# Side-chain changes in a minibinder against a Crp/Fnr family regulator

The target is a Crp/Fnr family transcriptional regulator from Lentilactobacillus, or possibly one domain of it: MDLQQALECVNLVPMFHSLPEEQKTEVAKLVVQHNYPKGTIIYLAGDKVGHFMILEAGQVKISQVAANGKEQLLKVLQPGDFDGEAALFNGDQRNVTATALVDSNVCQIEQGAFQKLLQKSPQLSVSLLATMSQQINSLQEEKTLSSTADMAGKLAKYLVETGAALDENPFKLPLKKKDIATYLGTTPETISRTFKQLTSKGLIEAKGSQVKIIDEDGLDMLV

The starting design is a 93-residue minibinder: SRAMNIYLIDRIAYQIIMFVLENLGPHNARRFRALFLRVAQHVDEVTDDDVAELEEIADDVLDELDDDDAPEFRALAREAKDLLERITEENNQ

Backbone model:
Amino acid sequence: MDLQQALECVNLVPMFHSLPEEQKTEVAKLVVQHNYPKGTIIYLAGDKVGHFMILEAGQVKISQVAANGKEQLLKVLQPGDFDGEAALFNGDQRNVTATALVDSNVCQIEQGAFQKLLQKSPQLSVSLLATMSQQINSLQEEKTLSSTADMAGKLAKYLVETGAALDENPFKLPLKKKDIATYLGTTPETISRTFKQLTSKGLIEAKGSQVKIIDEDGLDMLV
Amino acid sequence: SRAMNIYLIDRIAYQIIMFVLENLGPHNARRFRALFLRVAQHVDEVTDDDVAELEEIADDVLDELDDDDAPEFRALAREAKDLLERITEENNQ
């Protein structure tokens, strides 16, 4: 049972997805699954143990504390996203905190366990190098699409995913609008205008941090 | 050991390939991936020719990198060079 769920997580990650089934199973045996309630810290900056994390469900923010004590958002994970891939290979620690923005289901692989597996299985190391061409192609395609997507589509996607993750409508946004702007690669002013655009089209209602999705199919058409 | 050398190749390869892909794009990332895959598959056959190929690709990357990014890449490339030279030395014993 747990192995089947672990394999489903592993299959979400491009570098693992194309591995021979036997090797994929070896990686899946290292997976530990956790459920984190909204607001829970999954890992804290300063923790000495690196983790690779795959988000199955929910929404997770990755942040760090700047020298002035203020939190800086680095990225937001959606279902199917992962973080900390570099830690699996080099032990490097970004000094970051992972926080569940909504109830979230996470698969984790501990760095030390993964490195021990690689040391015992040179065939896995060779296979990971072989699959990197797929990862290179996938990242190149993602950059091309991201640079041309319009902001209405990006915000619509975020709102639909957030409402679904919270299983609420109306719902309270788990990020401030300025942080949503950072995540989507824009300015607070543009996000404000985009909220107004979606509202004027009858797709949502928004007041403060409260959002009500009015026409989900209409939002999906913009994604 | 052979298994340890393959692990170390995989580890440094990941760091170099992702660094190059994120800063410059796929061209030289694919060249590094091809080199490191061949070296990992044939670790007992690594020679100074492989070290020279590493240096050639690294020089091409350095010609394209912004000055601010060059120190980090030089450190990664040096680690890879030292590894391949050690493996070459081991193969000559």

The site is mostly helical. Binder helix 1 runs from target Q119 and P122, across a hydrophobic surface formed by target F89, L129 and M132, to target I136 and L139. Binder helix 2 lies alongside, following the target from V126 to Q140.

All structures and effects on binding described here are computed, not measured. Each variant is built on the current lead, the best design so far, and compared with it.

## M4R

For the binder in complex with the target, M4R is predicted to reduce affinity. The helix 1 methionine rests against target Q119, whereas arginine finds no lasting partner. Losing that packing may explain the decline, and the starting design remains the current lead.

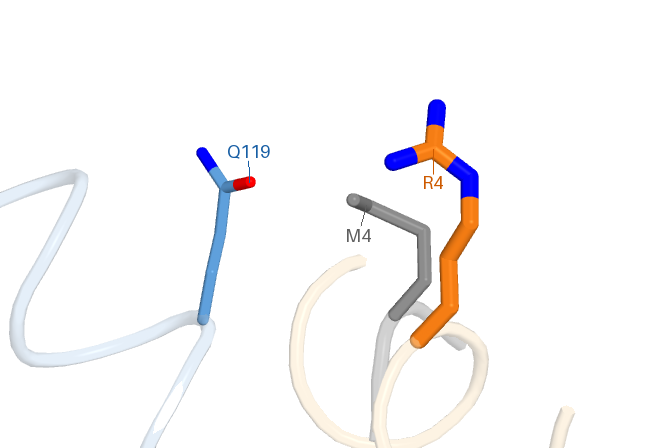
M4R beside target Q119, with the old side chain gray, the new one orange and the target blue. Here and below, any dashes link polar atoms that lie close in one sampled model; the text follows the consensus of the predictions, so the two can differ.

## A3G/R11Q

The A3G/R11Q change seems to help predicted binding. In helix 1, glycine gives up most of alanine's contact with target P122. Glutamine keeps arginine's packing on target F89 and trades contact with target N90 for a hydrogen bond to target Q115. Nearby, binder Y7 gains hydrogen bonds to target Q115 and Q119. This polar network may contribute, but neither change can be credited alone. Both are carried forward.

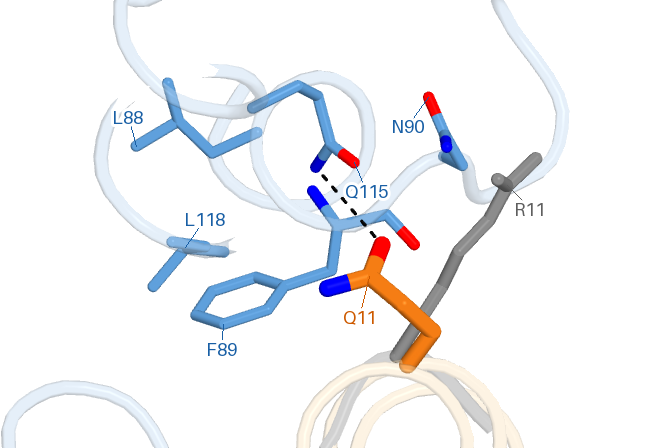
R11Q with target F89, N90 and Q115.

## D10M

Applied to this binder, D10M is predicted to benefit binding. The helix 1 aspartate touches target F89 and S125; methionine keeps both and also reaches target L128 and L129. A flexible nonpolar chain probably suits this hydrophobic patch better than a carboxylate, which is costly to strip of water. Binder Y14 also gains a hydrogen bond to target E85. D10M joins the current lead.

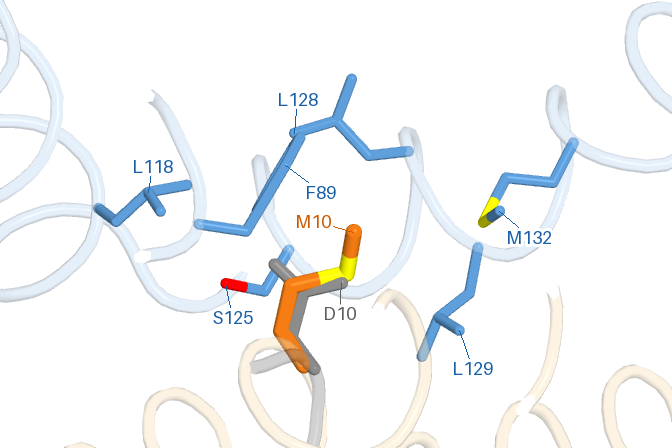
D10M among target F89, S125, L128 and L129.

## R33H/E72Q

Computed binding strength for R33H/E72Q seems level with the current lead. In helix 2, R33 hydrogen-bonds to the backbone of target L129 and A130; histidine keeps only the first bond but still lies against target S133 and I136. In helix 4, glutamine replaces a like-charge pairing with target D92 by a hydrogen bond. These exchanges bring no net gain, and neither change is kept.

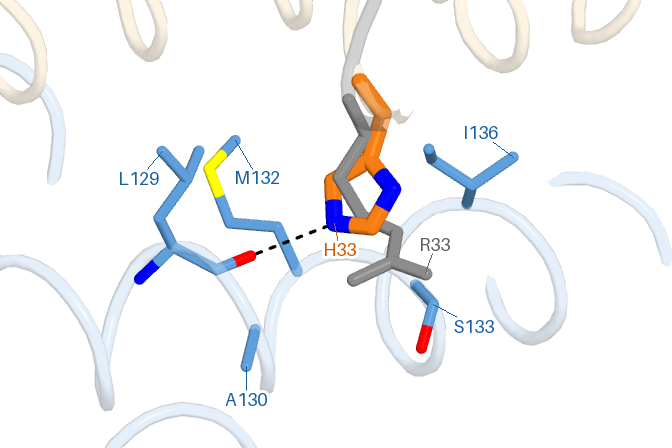
R33H with target L129, A130, S133 and I136.

## Y7H/F36I

With Y7H/F36I, the modelled complex seems far more loosely bound. Like tyrosine, histidine at position 7 contacts target Q115, L118 and Q119, but it lacks the hydrogen bond to Q119. Binder Q11 also loses its packing on target F89. In helix 2, isoleucine meets target L129, which phenylalanine only grazes. The smaller ring at 7 or altered helix packing around 36 could be responsible. The pair is dropped.

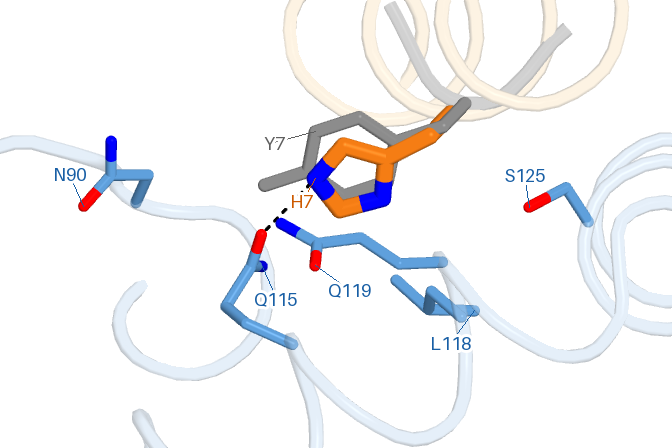
Y7H against target Q115, L118 and Q119.

## Q11R/R33H

The Q11R/R33H variant is predicted to be affinity-neutral. Restoring arginine at 11 removes hydrogen bonds to target Q115 and the backbone of target F89, but recovers contact with target N90. Histidine at 33 again holds one of two backbone bonds. Retained packing may cushion these losses, and the current lead stands.

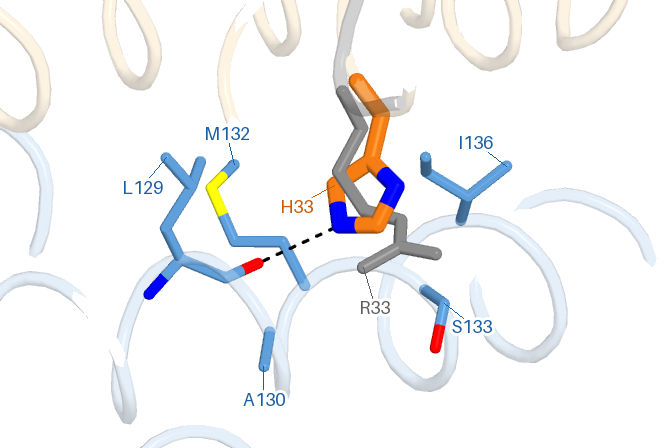
R33H beside target L129, M132, S133 and I136.

## R33H

On its own, R33H seems to do nothing to predicted binding. Histidine preserves the contacts with target M132, S133 and I136 and the backbone bond to target L129. The bond to target A130 and arginine's positive charge therefore appear dispensable. The current lead keeps R33.

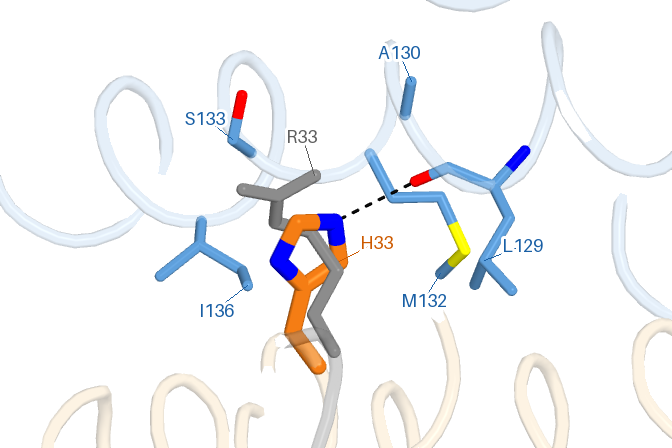
R33H with target L129, A130, M132 and S133.

## M10L/N28H

M10L/N28H is predicted to be neutral for binding. Leucine covers the same target residues as methionine and adds target L118, while position 28 in helix 2 has no stable target contact as either residue. Neither change is adopted.

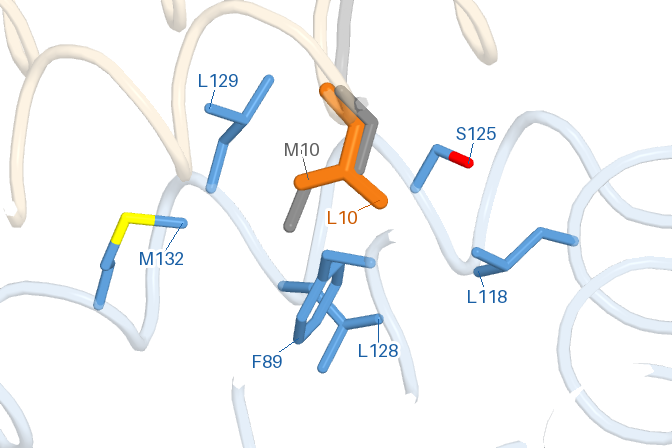
M10L among target F89, L118, L128 and L129.

## M10L

Modelled binding strength for M10L alone matches the current lead. Leucine again adds target L118, while binder M18 loses contact with target M132. The patch appears to accept a straight or branched hydrophobic chain of this size. Methionine stays.

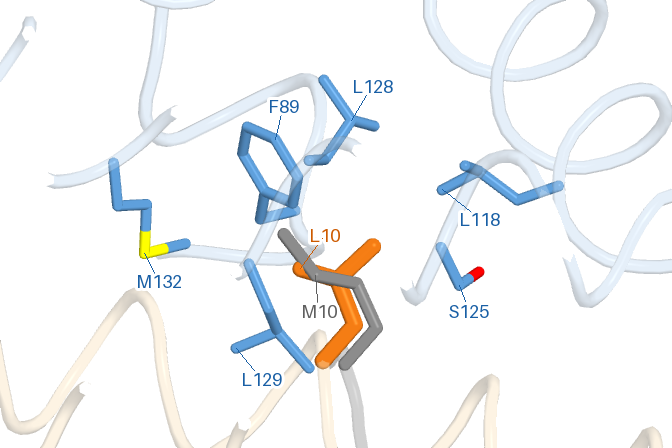
M10L with target L118, S125, L129 and M132.

## Q11R

With Q11R, the modelled complex seems just as tightly bound. Arginine lies against target F89 and N90 without glutamine's two hydrogen bonds, and binder M4 regains target Q119. Those bonds thus seem optional once M10 is present, a caution against assigning the earlier A3G/R11Q gain to glutamine. Q11 is retained.

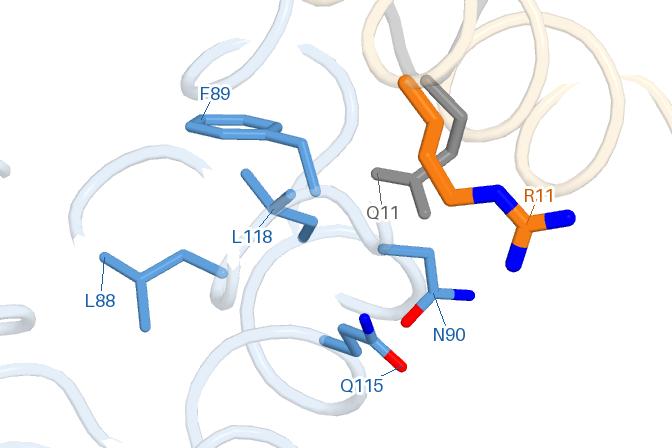
Q11R near target F89, N90 and Q115.

## G3A/Y14L

The G3A/Y14L variant is predicted to reduce affinity greatly. Alanine restores packing on target P122. In helix 1, Y14 spans target M15, E85, A86, F89 and M132 and hydrogen-bonds to E85; leucine reaches only target F89, L129 and M132. Losing the broad ring and its hydroxyl is a plausible cause, although alanine's part is not isolated. Both changes are discarded.

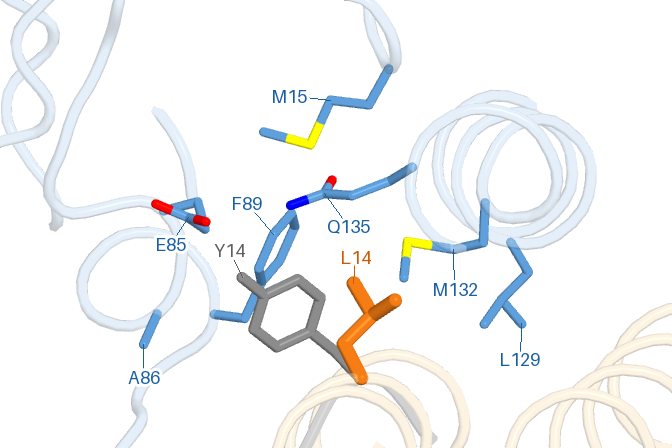
Y14L with target M15, E85, A86, F89 and M132.

## H27G/R33H

The H27G/R33H change seems to leave predicted binding where it is. Position 27 in helix 2 has no persistent target partner before or after, and histidine at 33 still bonds to the backbone of target L129. The current lead is unchanged.

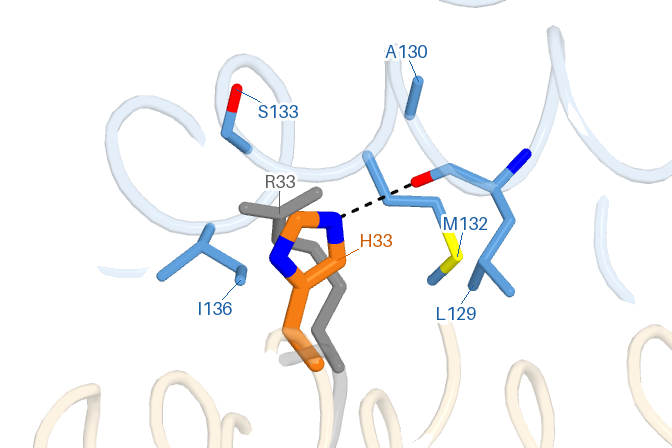
R33H alongside target L129, S133 and I136.

## I6V/I17L

Applied to this binder, I6V/I17L is predicted to be detrimental to binding. Both positions lie in helix 1. Valine still meets target P122, but leucine at 17 keeps only target M132 and loses target I136. Binder Y7 and Q11 also lose their hydrogen bonds to target Q115. Size or branching seems to matter at one or both positions, and the isoleucines stay.

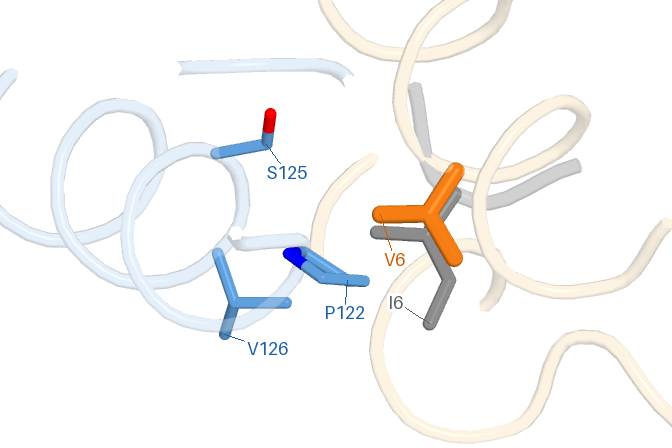
I6V with target P122, S125 and V126.

## P26A

Predicted binding strength for P26A is about that of the current lead. Alanine in helix 2 contacts target Q140 as proline does, suggesting that the ring is not needed there. The change is not taken up.

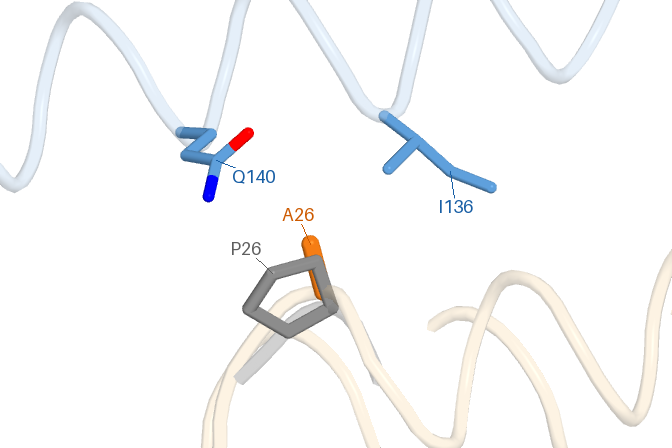
P26A near target I136 and Q140.

## I17M/R33Y

With I17M/R33Y, the complex is expected to be much more loosely bound. Tyrosine at 33 retains both backbone hydrogen bonds, yet neither new residue touches target I136, as both old ones do. Binder Y14 also loses its bond to target E85. Reduced coverage of target I136 echoes I6V/I17L and may contribute, though the two changes cannot be separated. Neither is kept.

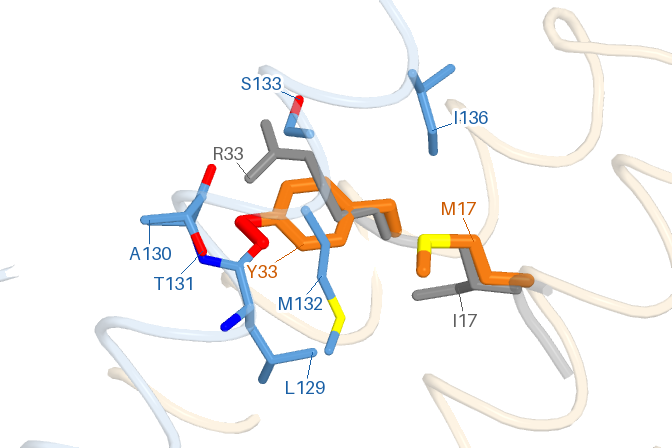
I17M and R33Y with target L129, M132, S133 and I136.

## E72Q

The E72Q change seems to make no difference to computed binding. It removes the negative charge near target D92, and this time glutamine forms no lasting contact. Any repulsion there is probably weak, and E72 remains.

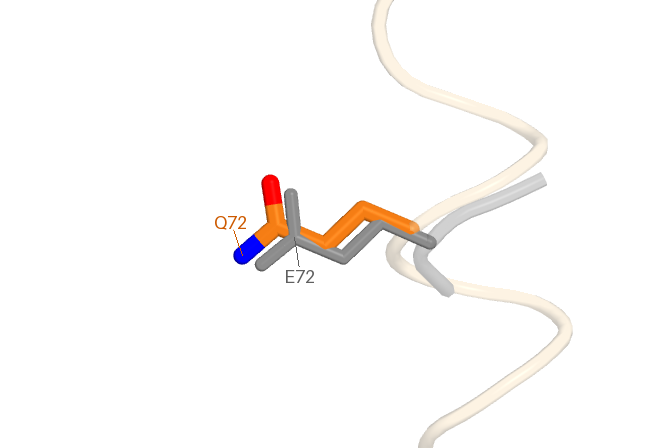
E72Q, with no target residue close enough to be drawn.

## R30K/F36S

R30K/F36S is predicted to be strongly detrimental to binding. In helix 2, R30 lies across target I136 and hydrogen-bonds to target N137; lysine does neither, despite its equal charge. Serine at 36 loses phenylalanine's slight contact with target L129, and the binder shifts on the target. The missing guanidinium group or lost hydrophobic support at 36 could underlie the shift. The pair is rejected.

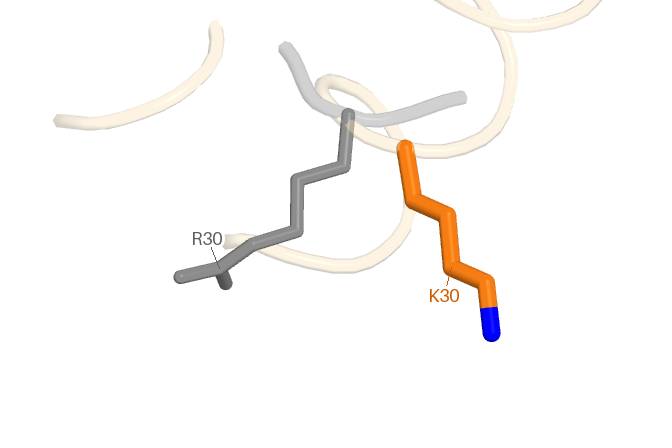
R30K, with the old binder laid onto the new pose and no target residue close enough to be drawn.

## The resulting design

The best design overall carries A3G/D10M/R11Q. It is predicted to bind far better than the starting design, with a confidently modelled interface.

Its sequence is: SRGMNIYLIMQIAYQIIMFVLENLGPHNARRFRALFLRVAQHVDEVTDDDVAELEEIADDVLDELDDDDAPEFRALAREAKDLLERITEENNQ

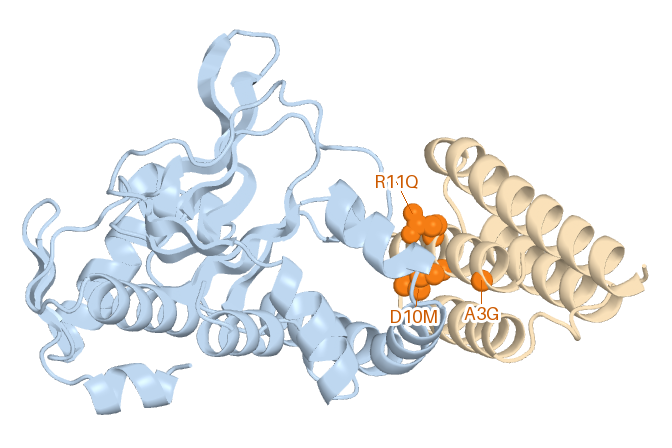
The whole final complex, with the target pale blue, the binder pale orange and side chains that differ from the start as orange spheres.

## What this target wants from a binder

The predictions most clearly favor a medium-sized hydrophobic residue at binder position 10, methionine or leucine, against target F89, L128 and L129. They also favor G3 and Q11 as introduced together, though arginine serves equally at 11 in the final design.

The rest of the interface appears to rely on tyrosines at 7 and 14, which combine packing with hydrogen bonds, and on I17 and R30 over target I136. Keeping binder I6 and F36 is also prudent. Evidence for all six comes from paired changes, so their individual importance is inferred.

Histidine at 33, alanine at 26 and glutamine at 72 are tolerated without gain. The predictions argue against aspartate in the hydrophobic patch, smaller residues in place of the tyrosines, and assuming that similar hydrophobicity or equal charge will preserve the fit around target I136.